# Reshaping a minibinder's interface with a helix-turn-helix protein

The target was a helix-turn-helix domain-containing protein from Megasphaera.

Target sequence: MGRKKRVPLNPWETAYTTREDGHYIRLGDSFLESKAVQGLNHATFRVLIQMIKACAGKKEFTFSRPYYTQKCGLQNRTVIRAVDELEEKGFIKVVHEKYSRTGNKYAWSNDWKGRK

Starting minibinder: SEDEELIRKVLELAREKNRERAEEYVRLIMENSEEALERFFELIDEADPDVRDIIFEVMDEADS

The predicted pose of the binder on its target:
Amino acid sequence: MGRKKRVPLNPWETAYTTREDGHYIRLGDSFLESKAVQGLNHATFRVLIQMIKACAGKKEFTFSRPYYTQKCGLQNRTVIRAVDELEEKGFIKVVHEKYSRTGNKYAWSNDWKGRK
Amino acid sequence: SEDEELIRKVLELAREKNRERAEEYVRLIMENSEEALERFFELIDEADPDVRDIIFEVMDEADS
Repeated sequence: MGRKKRVPLNPWETAYTTREDGHYIRLGDSFLESKAVQGLNHATFRVLIQMIKACAGKKEFTFSRPYYTQKCGLQNRTVIRAVDELEEKGFIKVVHEKYSRTGNKYAWSNDWKGRK
Repeated sequence: SEDEELIRKVLELAREKNRERAEEYVRLIMENSEEALERFFELIDEADPDVRDIIFEVMDEADS
């Protein structure tokens, strides 16, 4: 049986404090400490974090280059390369390819967990 | 504001799955200032994720 645990949330973990804190996500040690995640290009990691936040737990999602370019403060080509890296390293996979190489629907993949 | 009204119209059309009409309004937003785009993204962050996903599809079409 689980134990009850009441720990005050930090401002960035609640809607309590300010509008600037907004939404938050939870990341586990197995994700953060994995060699797969640690091996990601820094810009790619930034894009990954924003994608995790925006998908809000959905298994499938549509990529929007303009959205992530703005949210990440990166150049367009950097965001495109980041998505390519995420696919290559098994974090996402194409599900319903409709358009160009950057505007497709993706699903989360666990393939990164089987890599070193 | 006029930008906020335009953005809210896009959200309404996306909820109705009216992609063609939403695209027309999204094109206007995307031709606007960076400040308008930032406000747009702030408002869609509060939307239902399924609605946001439709907006992303429409944005991709508008950017083509």

Every structure and every verdict on binding here came from computation, and none from measurement.

## The surface around target Y67

Under the binder mutations E38Q, F41V and D60N, predicted binding was far better. In helix 4, aspartate 60 had lacked a steady partner, whereas asparagine, which can donate hydrogen bonds, formed one with the backbone of target F63. In helix 3, the smaller V41 traded target P66 for K71 while keeping Y67 and Q70, and binder M30 and D63 now reached P66. Position 38 still only grazed target Q70. The credit could not be divided, and all three mutations entered the working design.

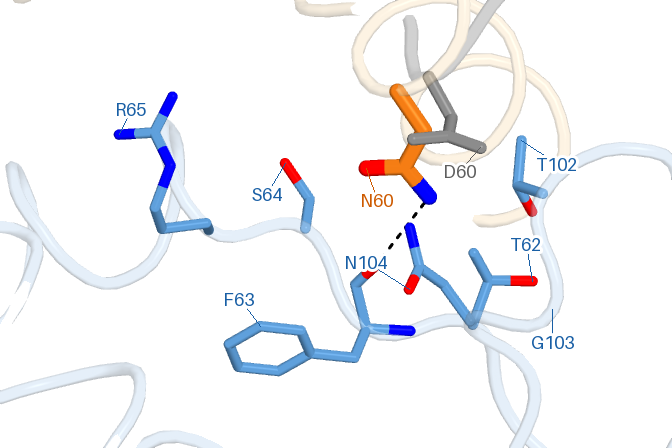
D60N near target F63, S64 and T102, with the old side chain in gray, the new one in orange and target residues in blue. Dashes in these pictures mark polar contacts in a single prediction; the description keeps to bonds found in a majority of the models.

Judged against the working design, E46K with F56E conferred far weaker predicted binding, with no reliable bound arrangement. Binder E46 had made no lasting contact, but F56 had rested against target T62, S64 and Y67. Replacing that ring with a charge probably cost useful nonpolar contact.

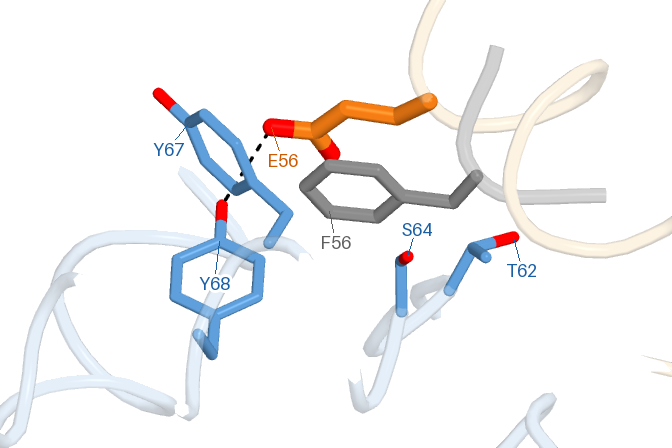
F56E beside target T62, S64, Y67 and Y68.

Checked in silico, D45E with D63E looked like a downgrade. Each acid grew by a methylene group. Binder E45 kept its links to target Y67 and K71 and added a salt bridge to K53, but lost a backbone hydrogen bond to H23. Binder E63 still met target R65 and P66. These contacts did not clearly explain the decline.

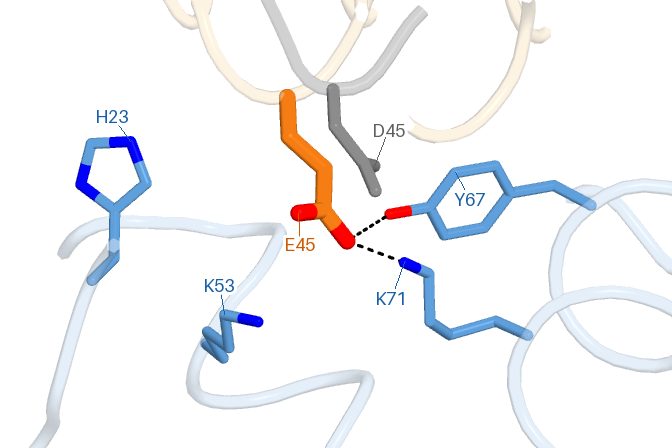
D45E among target H23, K53, Y67 and K71.

With V41F, F56I and E57I, modelled binding was far worse, and the complex became uncertain. Binder V41 had touched target Y67, Q70 and K71, while F56 and E57 both met T62. The starting design had docked with F41, so the helix 4 mutations seemed the likelier cause of the lost pose.

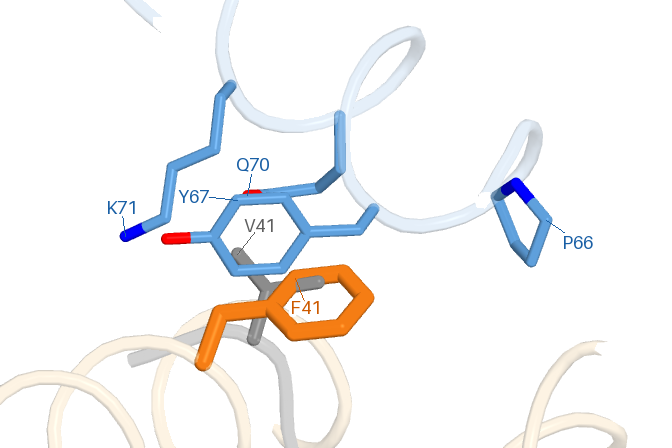
V41F beside target P66, Y67, Q70 and K71.

Relative to the working design, I44P, F56N and E61W sharply diminished predicted binding and left the docking unresolved. Proline may have disrupted helix 3 where binder I44 had leaned on target Y67. The variant also removed the ring at 56 and put a bulky one where binder E61 had met target T102.

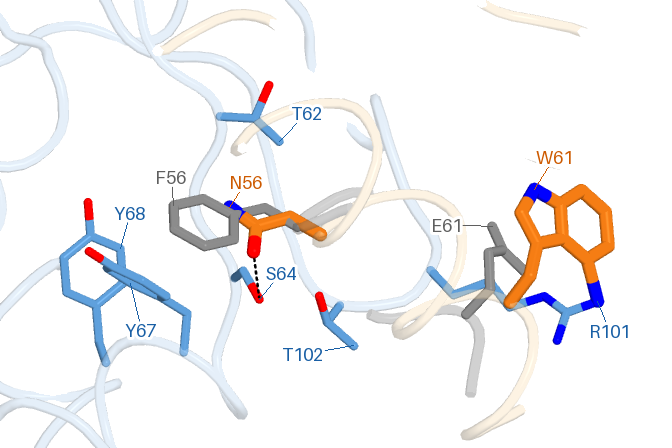
F56N and E61W, with target T62, Y67, R101 and T102.

## Along helix 4

In silico, M59W with D63A came out as a step down. The flexible binder M59 had touched target P66 and Y67, but tryptophan reached only P66. Alanine at 63 gave up the salt bridge to target R65, and binder M30 lost P66 as well. Poorer fit and the missing charge pair could both have contributed.

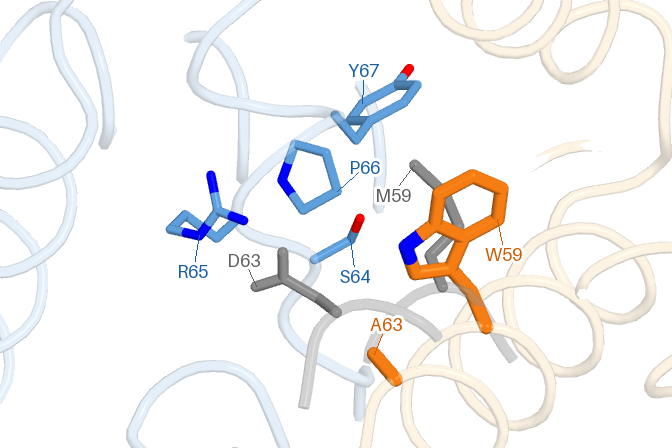
M59W and D63A beside target S64, R65, P66 and Y67.

Under V41Y and D53Q, binding was predicted to be far worse. Binder Y41 contacted target P66 much as the original phenylalanine had, while binder M30 and D63 lost P66 and M59 lost Y67. A large ring at 41 may have held these neighbors away. Binder Q53 kept the hydrogen bond to the target T62 backbone but gave up the salt bridge to K58.

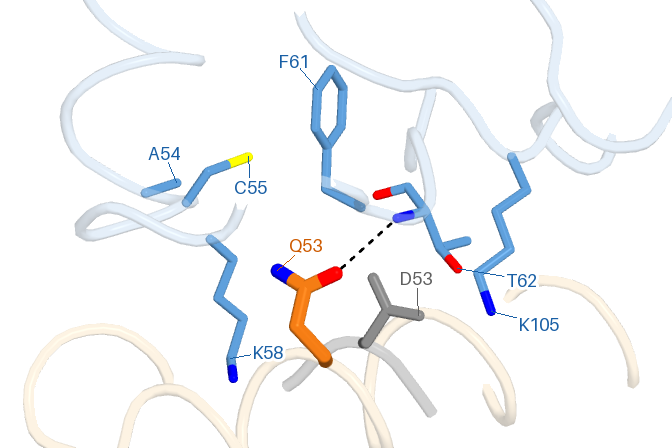
D53Q near target K58, F61 and T62.

Compared with the working design, N60D with E61A weakened modelled binding. Binder D60 lay against target G103 without the hydrogen bond to the F63 backbone, consistent with a need for a donor there. Binder A61 lost target T102 and merely brushed R101.

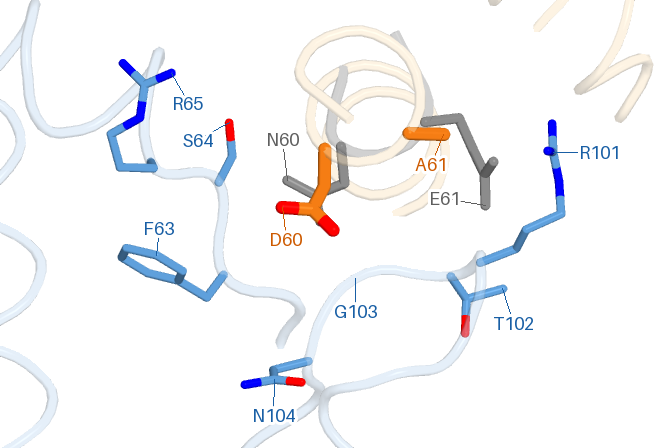
N60D and E61A, with target F63, R101, T102 and G103.

Evaluated computationally, V10A with D53Q looked like an upgrade. Position 10, in helix 1, had no regular target contact before or after. Binder Q53 again exchanged the salt bridge for packing against target K58 and F61, and held the T62 backbone. Binder D45 gained packing with target Y67, while D63 lost P66. The contacts offered no clear reason for the gain, but the result pointed to V41Y as the main liability in the earlier pairing. Both mutations joined the working design.

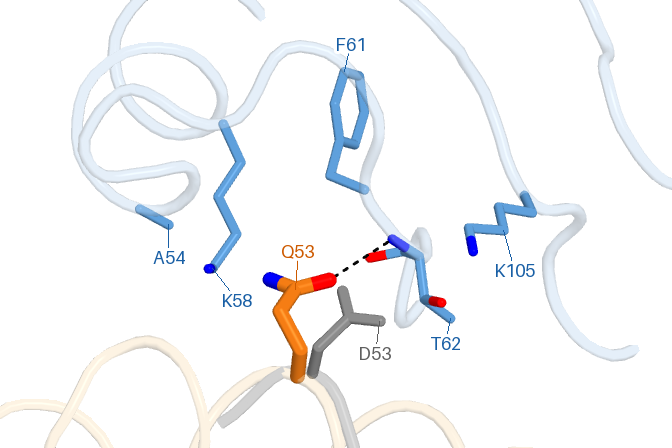
D53Q beside target A54, K58, F61 and T62.

With E34D, D50P and F56R, predicted binding fell steeply, and no trustworthy complex emerged. The mutations shortened binder E34, which had hydrogen-bonded to target Q70, removed binder D50's salt bridge to target K58, and replaced the ring at 56 with a positive charge. Any of these could have mattered.

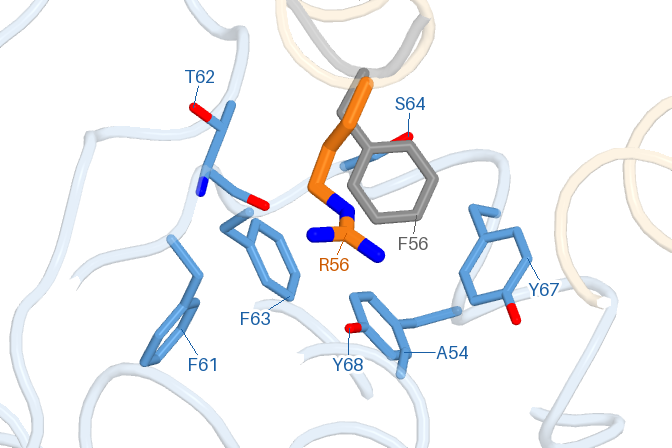
F56R near target T62, S64 and Y67, with the variant laid onto the earlier design's pose.

## Around target Q70 and K71

Set against the working design, E34V with E57K gave much poorer computed binding and no dependable pose. Valine at 34 could not hydrogen-bond through its side chain to target Q70. Lysine reversed the charge of binder E57, beside target T62, and may have been repelled by a surface rich in lysine and arginine.

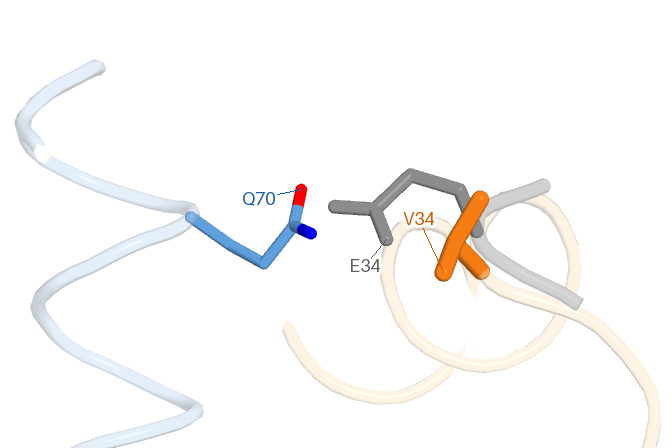
E34V beside target Q70, with the variant laid onto the earlier design's pose.

Checked in silico, L37I, D45S and F56A looked like a major downgrade, with the binder's placement in doubt. Binder L37 had lain against target Q70, and D45 had engaged H23, Y67 and K71. Serine could not supply the salt bridge, and alanine at 56 probably left a gap against target Y67.

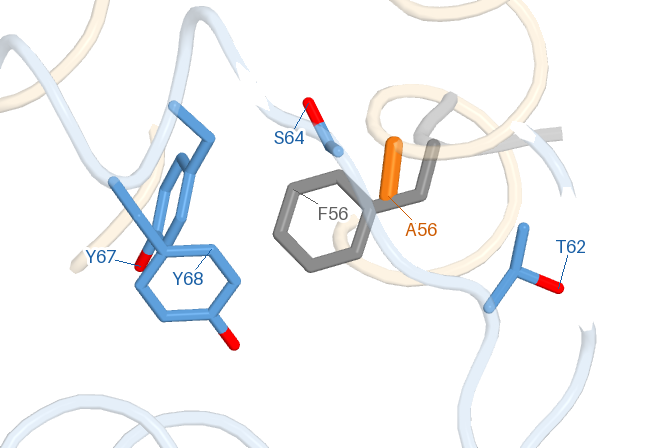
F56A beside target T62, S64, Y67 and Y68.

Under D45W and R52E, modelled binding was far worse, again without a convincing arrangement. Tryptophan put a large neutral ring where the binder's acid had paired with target K71. Glutamate at 52 could not donate a hydrogen bond to the target A54 backbone as arginine had.

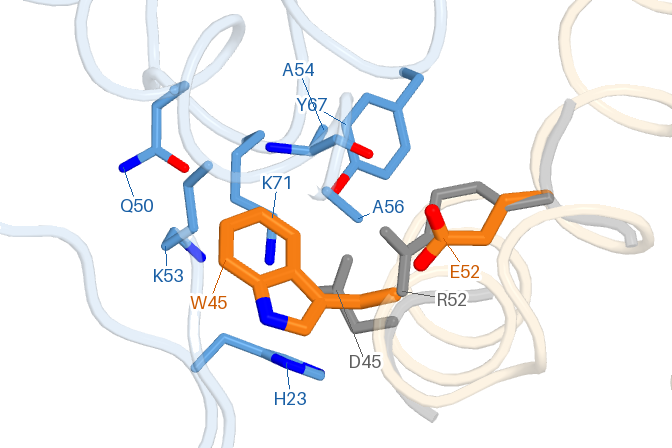
D45W and R52E near target A54, Y67 and K71, with the variant laid onto the earlier design's pose.

Judged against the working design, Q38L, D45I and D50A greatly reduced predicted binding and left the pose unsettled. Binder Q38 had only skimmed target Q70, but D45 and D50 had paired with target K71 and K58. Losing both acids seemed the likelier explanation.

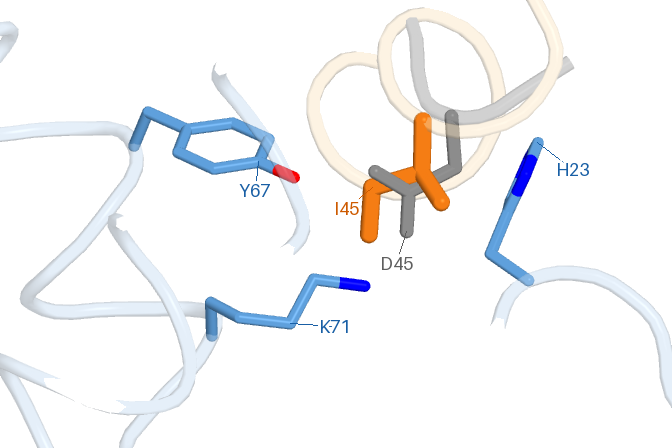
D45I among target H23, Y67 and K71, with the variant laid onto the earlier design's pose.

## Between target T62 and Y67

In silico, M30R, F56M and N60D appeared far worse, yielding no credible complex. Arginine brought a charge to where binder M30 had touched target P66, and aspartate at 60 removed the donor for the target F63 backbone. Methionine kept position 56 nonpolar but lacked a flat aromatic face, which may also have mattered.

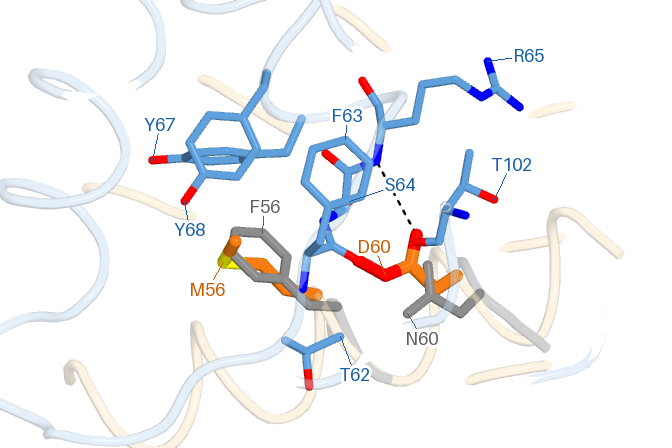
N60D and F56M, with target T62, F63, S64 and Y67.

With F56W and S64Q, predicted binding was better. The larger ring of binder W56 retained target T62, S64 and Y67 and extended to A54 and C55, plausibly filling the site more completely. Binder Q64, previously a serine without a steady partner, just reached target R101. Binder Q38 gained a hydrogen bond to target Q70, and Q53 added one to T62 while leaving K58 and F61. Tryptophan was the likelier contributor, though it was not tested alone. Both mutations were carried into the working design.

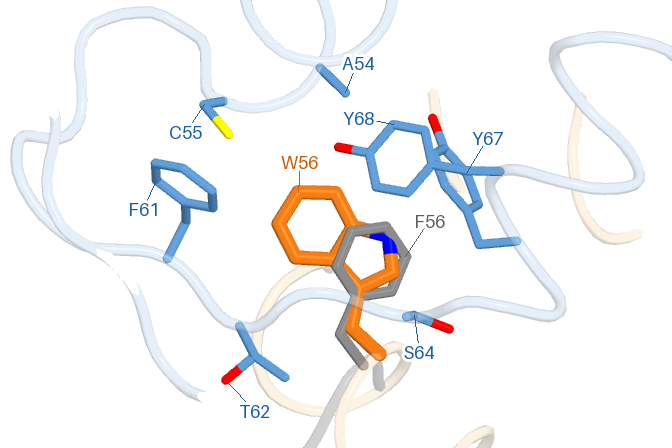
F56W among target A54, C55, T62, S64 and Y67.

Relative to that design, Q38Y with W56F conferred far weaker predicted binding. Binder Y38 touched target Q70 without the hydrogen bond, and F56 no longer reached target A54 or C55. Binder N60 also lost a hydrogen bond to target S64. Since phenylalanine had served in earlier working designs, tyrosine at 38 may have shared the blame.

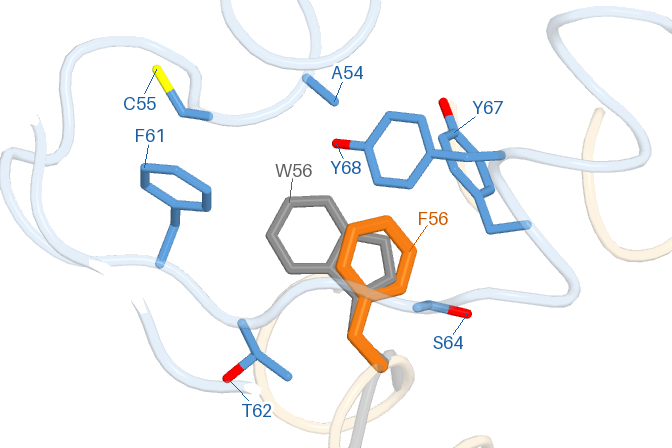
W56F among target A54, C55, T62, S64 and Y67.

## The whole interface

The best design was the variant that introduced F56W and S64Q, which also carried V10A, E38Q, F41V, D53Q and D60N. Its modelled interface was confident, and its predicted binding was far better than the start's.

Final minibinder: SEDEELIRKALELAREKNRERAEEYVRLIMENSEEALQRFVELIDEADPDVRQIIWEVMNEADQ

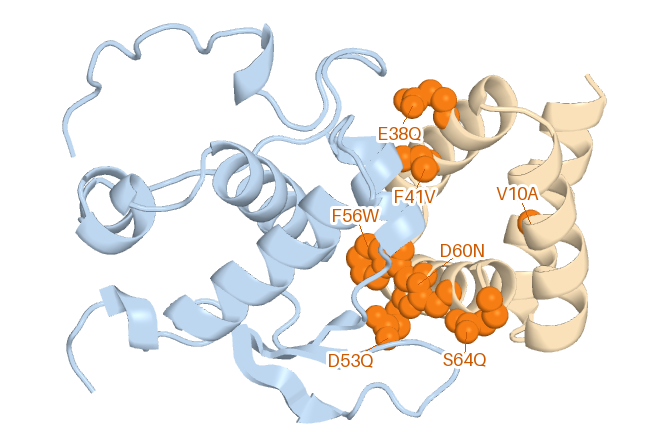
The final complex, with the target in pale blue, the binder in pale orange and side chains that differ from the start as orange spheres.

Because mutations always came in groups, each preference remained an inference. The predictions favored a large aromatic at binder position 56, preferably tryptophan, spanning target A54, C55, T62, S64 and Y67. They favored a compact valine at 41, with M30, L37, I44 and M59 covering target P66, Y67 and Q70.

Around that core, they favored amides at binder positions 38, 53 and 60 for hydrogen bonds to target Q70, T62 and F63, and arginine at 52 for the A54 backbone. Aspartates at binder positions 45, 50 and 63 suited target K71, K58 and R65, with E57 and E61 lying near target T102. The predictions disfavored nonaromatic residues at 56, bulky rings at 41, aspartate at 60, prolines within the contacting helices, and removal of the acids facing the target's positive charges.